User: How can an antibody grip a site crowded with lysine, arginine and glutamate, where charged groups must trade water for new partners? The target is a MerR family transcriptional regulator from Clostridium sp.

Target: MYKIGEFSTLAKTTIKTLRYYEKEKLLIPAFVDDNGYRYYESIQLKELAKIISLRQIGLSIHEIKEVLEGKSLEDILMSRKEKVEEELTNCKYQLSKINYLLEGRDMLSLVIIV

Starting Fv: VH: EVQLVESGGGLVQPGGSLRLSCAASGFTLSNFYMHWVRQAPGKGLEWVGWIDAEFSNTDYADSVKGRFTISADTSKNTAYLQMNSLRAEDTAVYYCARETHPPDYWGQGTLVTVSS VL: DIQMTQSPSSLSASVGDRVTITCRASQDIRKYLAWYQQKPGKAPKLLIYSANKLQSGVPSRFSGSGSGTDFTLTISSLQPEDFATYYCQQDYSTPLTFGQGTKVEIK

Backbone model:
């Protein structure tokens, strides 16, 4: 078993991240002694790598828990894609309004519209 | 032996402030998650918030967010609950508890009464 | 937020009775469920963690079962010191939430 500091080094992450994943029930230490020191097994490196990959594509903690519980990753990714596409559309709309103002349009006309 | 001792409770007027202390002994505070949980007289238990003292991570129940602050002084092995803008519904016995899934040791509590 | 619902709110029982208390979560909390005992004027005491694991120093007449959304605390043979209020609590996600409590009284 590895202490949390050794495990964080092997996994190329931080102790803070491991404490966060423990609190969120994403990755629980294999053993916690009476003094509160955390120990991890080498098999948990693979589990952590999966969590990190899912975090990097932007899944929430809740979405990752659902994937780890066996819910369809494809369904979750499709739902996430729709949300990202909506945000992109909203950002494009905001950008077009900013460009309209920057093109030197009459500011009084724009205030009346809003 | 594991002990948690809350202190700082008392009578305070609405809108007032109070700071509670949770002195820990028999364990190193920063190795555990520390919780505050309250219980209004004759009522059930309500979670207030938590701290990971090692990294100063905190979270709060919506009913207290923005009014209460949890902090810790690891050199004194003590957690704190700063309560501001107190309301009558904050009247309760306040417990601190340590956690390694789930909260396993609780203090005896300190009473906070918010009344005119 | 995860709502925890206990049943019954109170019960009357005699020494030696088998007592069963149930707890339902509003969503799947897997096995992240604890049971606490609280006596008047005292702090809660952890009895059961991870749905079915007995905390050190707790008598074996206490047992827990369940997973997902439905959980049960059982006292196999009620003793005089077991008259108290019992709470379930989930620690799957914050905010941590408790059931409303079950008061066990002398019949």
């Amino acid at each position: 078993m590895y202490k949390i500091g050794e495990f964080s080094t092997l996994a190329k992450t931080t102790i803070k991240t491991l404490r966060y994943y423990e609190k969120e029930k994403l990755l629980i230490p294999a053993f916690v002694d009476d003094n509160g020191y955390r120990y991890y097994e080498s098999i948990q490196l693979k589990e952590l790598a999966k969590i990190i990959s899912l975090r990097q594509i932007g899944l929430s903690i809740h979405e990752i828990k659902e994937v780890l519980e066996g819910k369809s990753l494809e369904d979750i990714l499709m739902s996430r894609k729709e949300k990202v596409e909506e945000e992109l559309t909203n950002c494009k709309y905001q950008l077009s309004k900013i460009n309209y103002l920057l093109e030197g349009r009459d500011m009084l006309s724009l205030v009346i519209i809003v | 032996e594991v002990q948690l001792v809350e202190s700082g409770g008392g009578l305070v007027q609405p809108g007032g402030s109070l700071r509670l202390s949770c002195a820990a002994s028999g364990f190193t505070l920063s190795n555990f998650y520390m919780h505050w949980v309250r219980q209004a007289p004759g009522k059930g238990l309500e979670w207030v918030g938590w701290i990971d003292a090692e990294f100063s991570n905190t979270d709060y129940a919506d009913s207290v967010k923005g009014r209460f602050t949890i902090s810790a002084d690891t050199s004194k092995n003590t957690a704190y609950l700063q309560m501001n803008s107190l309301r009558a519904e904050d009247t309760a016995v306040y417990y601190c508890a340590r956690e390694t899934h789930p909260p396993d040791y609780w203090g005896q509590g300190t009473l906070v009464t918010v009344s005119s | 937020d995860i709502q925890m619902t206990q049943s019954p709110s109170s019960l009357s029982a005699s020494v030696g009775d088998r007592v069963t208390i149930t707890c339902r979560a509003s969503q799947d909390i897997r096995k992240y469920l604890a049971w606490y005992q609280q006596k008047p004027g005292k702090a809660p005491k952890l009895l059961i963690y991870s749905a079915n694991k007995l905390q050190s120093g707790v008598p074996s007449r206490f047992s827990g079962s369940g997973s997902g959304t439905d959980f049960t605390l059982t006292i196999s043979s009620l003793q005089p010191e077991d008259f108290a209020t019992y709470y379930c609590q989930q620690d799957y996600s914050t905010p941590l939430t408790f059931g409303q409590g079950t008061k066990v009284e002398i019949k």

Reply: Structures and binding changes alike are computed here, not measured in the lab. Numbering is sequential along each chain. Antibody residues are marked heavy or light, and unmarked residues are the target's.

User: What is the effect of heavy Phe32Gln with heavy His101Gly?

Reply: The phenylalanine rests against Asn35 and Gly36, and the histidine hydrogen-bonds to Glu22 and Lys25. The prediction is unfavourable: binding suffers. No reliable pose emerges, so blaming the lost rings is only an inference. The start remains the reference.

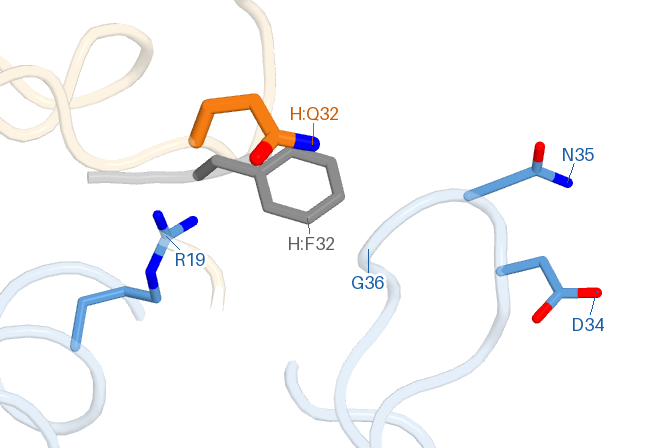
Heavy Phe32Gln near Asn35 and Gly36, with the old side chain gray, the new orange and target residues blue. Here and below, any dashes link polar atoms that lie close in one sampled model; the text counts only contacts that most of the models share.

User: Do heavy Asn57Asp and light Asp28Ser strengthen or weaken binding?

Reply: Heavy Asn57 grazes Lys16, and light Asp28 has no steady partner. The pair is predicted to strengthen binding and joins the reference. In a shifted pose, heavy Asp57 forms a salt bridge with Lys23, light Ser28 bonds to the Glu69 backbone, and the heavy chain gains Asp34 contacts while losing bonds to Arg19 and Arg38. Better charge matching at either position may help.

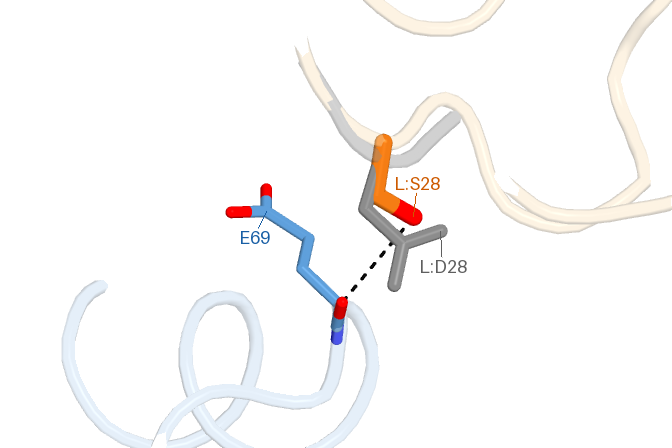
Light Asp28Ser beside Glu69, with the old binder laid onto the new pose.

User: Would heavy Glu99Asp with heavy His101Tyr be a stronger or weaker candidate?

Reply: The glutamate now pairs with Lys25, while the histidine bonds to Glu22 and Lys25. Weaker, the prediction suggests. The tyrosine packs more widely but drops the Lys25 bond, and the aspartate finds no partner, perhaps being too short.

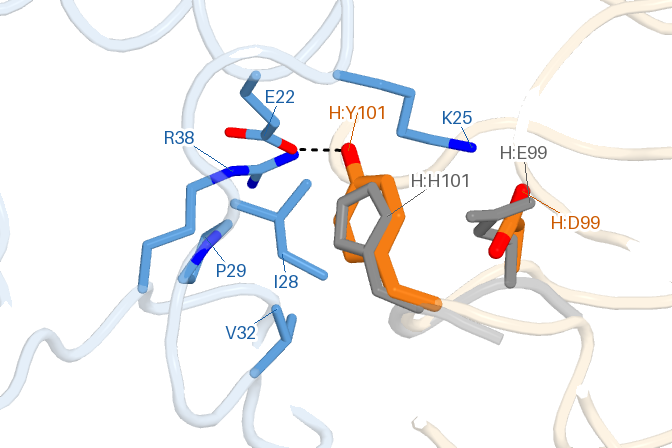
Heavy His101Tyr and heavy Glu99Asp near Glu22, Lys25 and Ile28.

User: How do light Tyr49Leu and light Tyr92Phe affect binding?

Reply: Light Tyr49, in the framework, brushes Ala30; light Tyr92 lies against Lys65 and bonds to Glu69. Predicted binding suffers. The phenylalanine keeps Lys65 but loses Glu69, the leucine has no steady contact, and the heavy chain releases Asp34. These losses may add up.

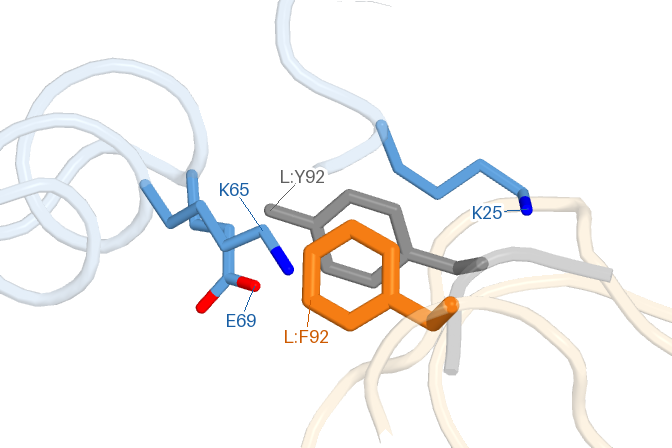
Light Tyr92Phe near Lys25, Lys65 and Glu69.

User: Do heavy Tyr33Glu, light Ser28Ile and light Arg30Pro strengthen or weaken binding?

Reply: The tyrosine only skims Lys23 in this pose, the serine bonds to Glu69, and the arginine engages Glu47 and the backbone of Lys25 and Leu26. Predicted binding stays about the same, and the reference stands. Both new light residues simply lean on Glu69, but salt bridges from heavy Glu33 and heavy Asp52 to Lys23 may compensate.

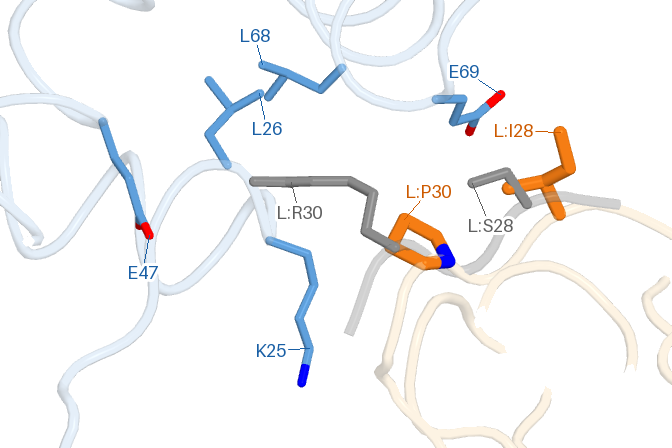
Light Arg30Pro and light Ser28Ile near Lys25, Glu47 and Glu69.

User: Is a mutant with heavy Arg98Gln, light Tyr49Phe and light Asp91Pro stronger or weaker?

Reply: The arginine pairs with Asp34, the tyrosine grazes Ala30, and the aspartate holds Lys25 by side chain and backbone. Far weaker, by prediction, with no dependable pose. Removing salt bridges could contribute, as could proline distorting light CDR3.

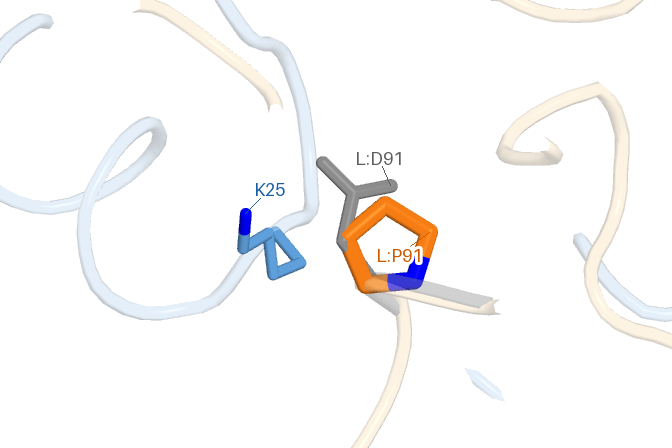
Light Asp91Pro near Lys25, laid onto the earlier design's pose.

User: What is the effect of light Ser28Ile, light Tyr32Phe and light Tyr92Asn?

Reply: The serine bonds to Glu69, light Tyr32 touches target Ile28, and light Tyr92 meets Lys65 and Glu69. Neutral: computed binding is essentially unaltered, and the reference stays. The isoleucine touches Glu69, the phenylalanine adds Lys25, and the asparagine's backbone bonds to Lys65. New packing by heavy Tyr33 may offset the lost Glu69 bonds.

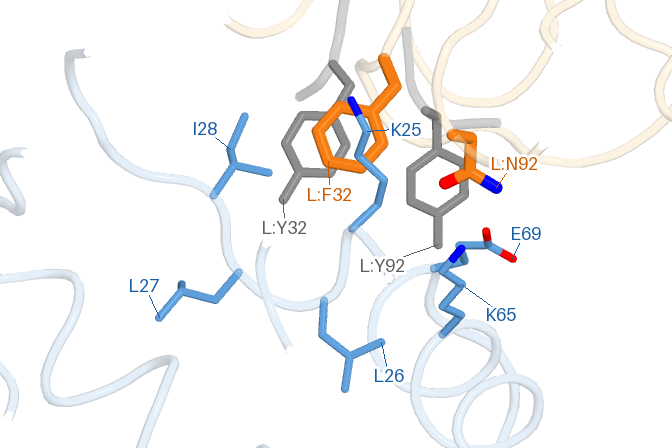
Light Tyr92Asn and light Tyr32Phe near Lys25, Ile28, Lys65 and Glu69.

User: Does heavy Thr100Ile strengthen or weaken binding?

Reply: This CDR3 threonine sits against Val32. The substitution is predicted to strengthen binding and is carried forward. Isoleucine keeps the contact, and its hydrocarbon probably suits valine better than a hydroxyl does. The pose also shifts, giving up Asp34 and restoring bonds to Arg19 and Arg38.

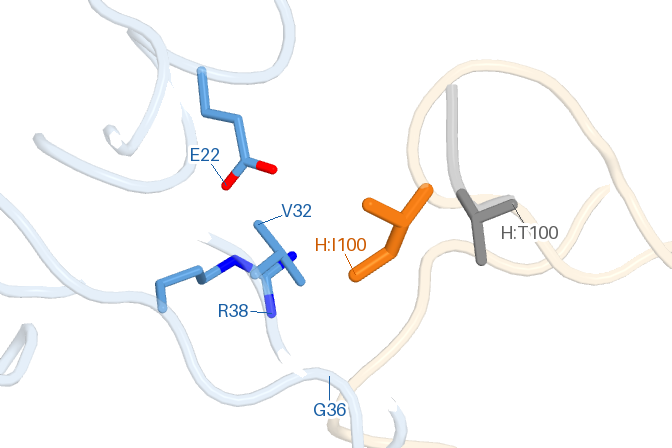
Heavy Thr100Ile beside Val32, with the old binder laid onto the new pose.

User: Would heavy Tyr33Phe, heavy Phe55Leu and light Thr94Val make a stronger or weaker candidate?

Reply: The tyrosine now bonds to Glu22 and the Arg19 backbone; heavy Phe55 covers Ile15, Lys16 and Arg19; the threonine brushes Lys23. The mutant is expected to be much weaker. The tyrosine's bonds vanish, leucine misses Ile15, and valine has no steady contact, so the heavy substitutions seem the likelier causes.

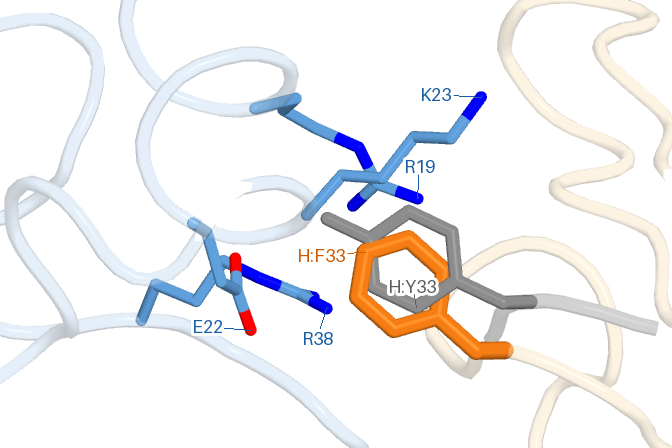
Heavy Tyr33Phe near Arg19, Glu22 and Lys23.

User: How do heavy Phe55Glu and light Tyr92Val affect binding?

Reply: The phenylalanine covers the Ile15 patch, and the tyrosine reaches Lys25, Lys65 and Glu69. Very unfavourably: modelled binding drops sharply. Both replacements merely skim the target, suggesting that lost packing outweighs any attraction between glutamate and nearby lysines.

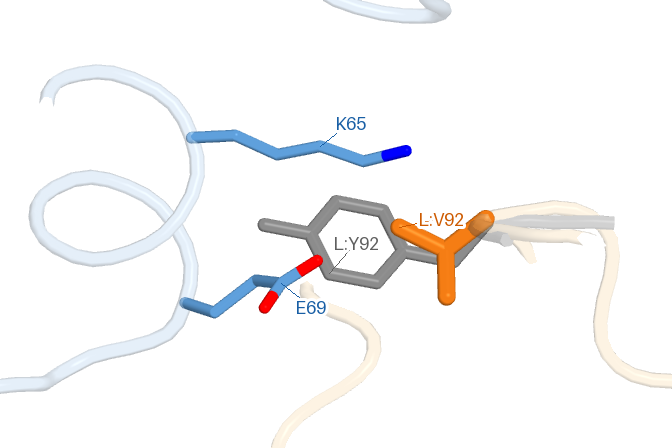
Light Tyr92Val near Lys65 and Glu69, with the old binder laid onto the new pose.

User: Do light Lys53Thr, light Thr94Ser and light Leu96Tyr strengthen or weaken binding?

Reply: Of these, only light Thr94 reaches the target, grazing Lys23. They are predicted to strengthen binding, and all enter the reference. Light Tyr96 settles against Lys23, though heavy His101 loses its Lys25 bond. A ring along the lysine's hydrocarbon stem is a plausible gain, but no mutant isolates it.

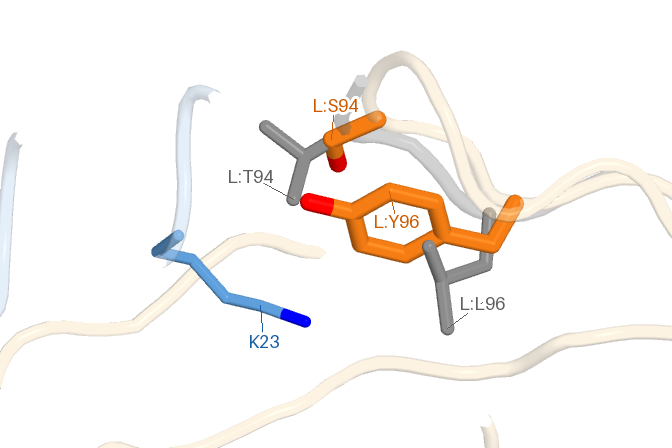
Light Leu96Tyr and light Thr94Ser near Lys23.

User: Is a mutant with heavy Asn31Ile, heavy Tyr33Ile and heavy Ile100Pro stronger or weaker?

Reply: The asparagine bonds to Asn35 and Arg38, the tyrosine to Arg19 and Glu22, and the isoleucine touches Val32. Far weaker, the prediction indicates. Without a trustworthy pose, lost hydrogen bonds and an altered heavy CDR3 remain guesses.

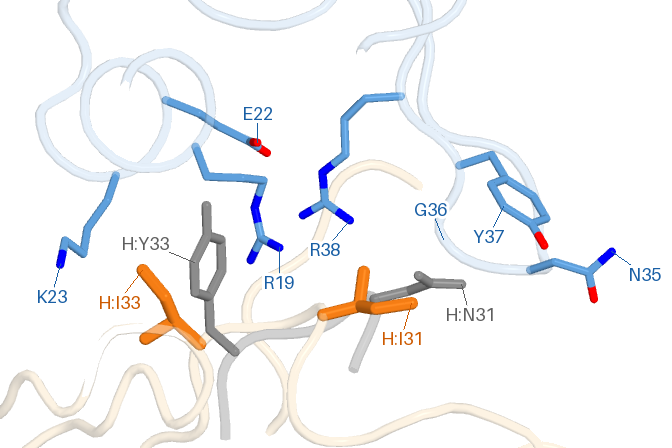
Heavy Asn31Ile and heavy Tyr33Ile near Arg19, Glu22, Asn35 and Arg38.

User: What does heavy Phe32Leu do alone?

Reply: The ring lies over Asn35 and Gly36. Predicted binding suffers greatly. Leucine keeps only Gly36, while heavy Ser30 loses its Arg19 bond and heavy Tyr33 releases Glu22. The flat ring probably positions the surrounding CDR1 loop, which also fits the glutamine mutant.

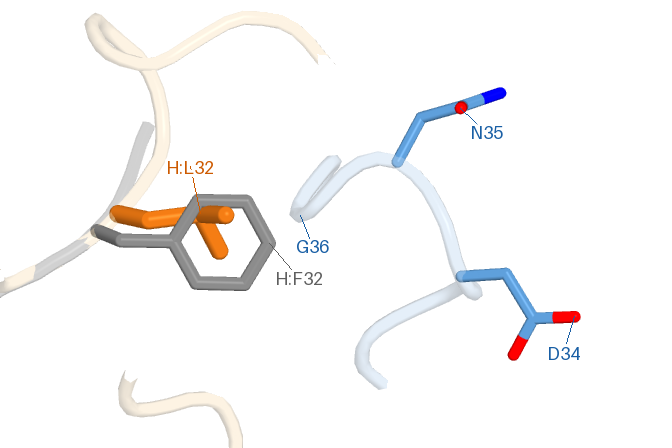
Heavy Phe32Leu near Asp34, Asn35 and Gly36.

User: Does heavy Phe55Met strengthen or weaken binding?

Reply: This CDR2 ring spans Ile15, Lys16 and Arg19. Methionine is predicted to weaken binding. It retains Lys16 and Arg19 but, like leucine and glutamate, misses Ile15, so the ring's shape seems to matter beyond hydrophobicity.

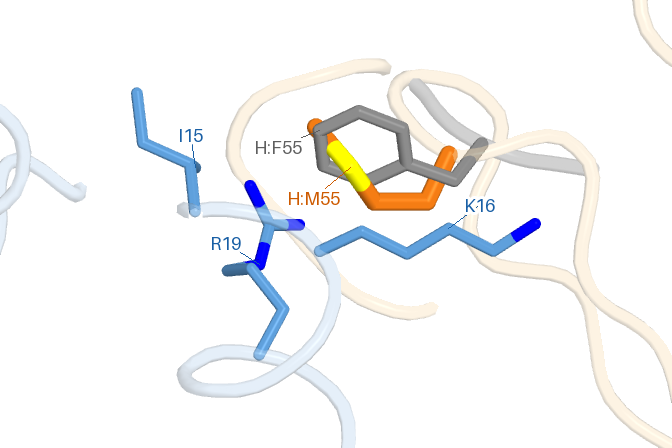
Heavy Phe55Met near Ile15, Lys16 and Arg19.

User: Would heavy Glu99Arg with light Ser28Tyr be stronger or weaker?

Reply: The glutamate now pairs with Lys23, and the serine has no steady partner. Much weaker, as modelled. The new tyrosine touches Glu69, but arginine sits near Lys25, and light Tyr96 loses Lys23. Trading a salt bridge for repulsion is the likely cost.

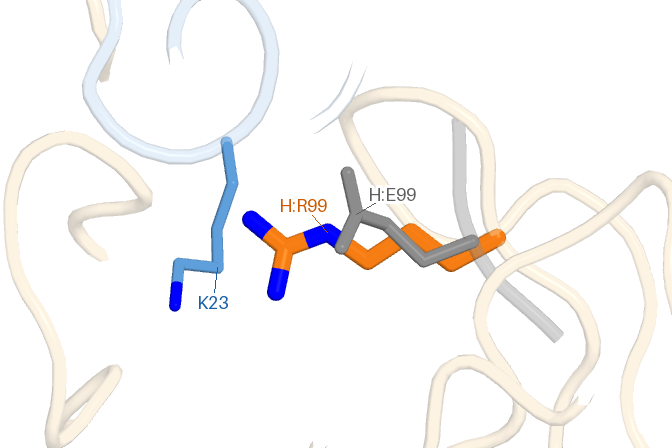
Heavy Glu99Arg near Lys23.

User: What is the effect of heavy Glu99Lys with light Tyr32Lys?

Reply: The glutamate pairs with Lys23, and the tyrosine rests on Lys25 and Ile28. The prediction is strongly unfavourable. No pose is reliable, but the added lysines plausibly repel the target's own.

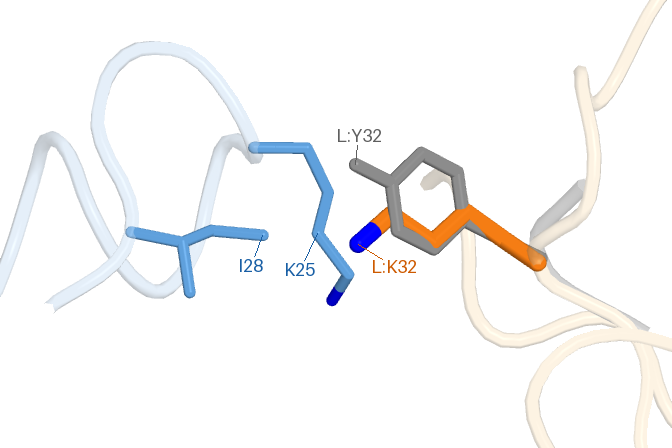
Light Tyr32Lys near Lys25 and Ile28, laid onto the earlier design's pose.

User: Which design comes out best?

Reply: It carries heavy Asn57Asp and Thr100Ile with light Asp28Ser, Lys53Thr, Thr94Ser and Leu96Tyr. It is predicted to bind far better than the start, with moderate confidence in its interface.

Final Fv: VH: EVQLVESGGGLVQPGGSLRLSCAASGFTLSNFYMHWVRQAPGKGLEWVGWIDAEFSDTDYADSVKGRFTISADTSKNTAYLQMNSLRAEDTAVYYCAREIHPPDYWGQGTLVTVSS VL: DIQMTQSPSSLSASVGDRVTITCRASQSIRKYLAWYQQKPGKAPKLLIYSANTLQSGVPSRFSGSGSGTDFTLTISSLQPEDFATYYCQQDYSSPYTFGQGTKVEIK

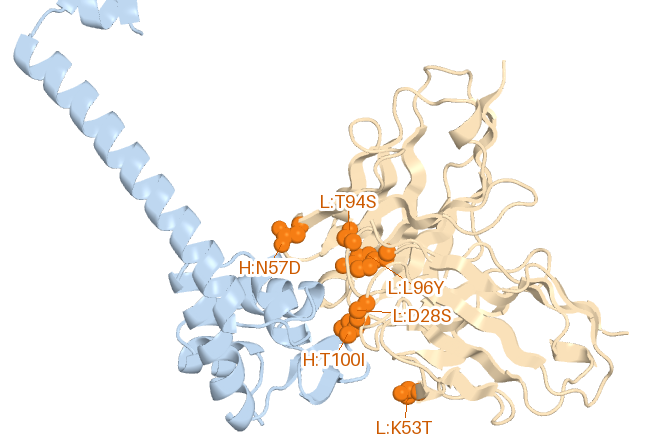
The final complex, target pale blue and binder pale orange, with side chains that differ from the start as orange spheres.

User: What does this target want from a binder?

Reply: The predictions most directly favour phenylalanine at heavy 32 over Asn35 and Gly36, phenylalanine at heavy 55 reaching Ile15, and isoleucine at heavy 100 against Val32. Combined mutants suggest surrounding Glu22, Lys23 and Lys25 with acids and rings: heavy Tyr33, heavy Glu99, heavy His101, light Asp91 and light Tyr96. Light Tyr92 serves the Lys65 and Glu69 edge, where some combinations are tolerated.

They argue against positive charge at heavy 99, facing the lysines, and against nonaromatic replacements for either phenylalanine. Prolines at heavy 100 or light 91 also look risky, though neither appears alone.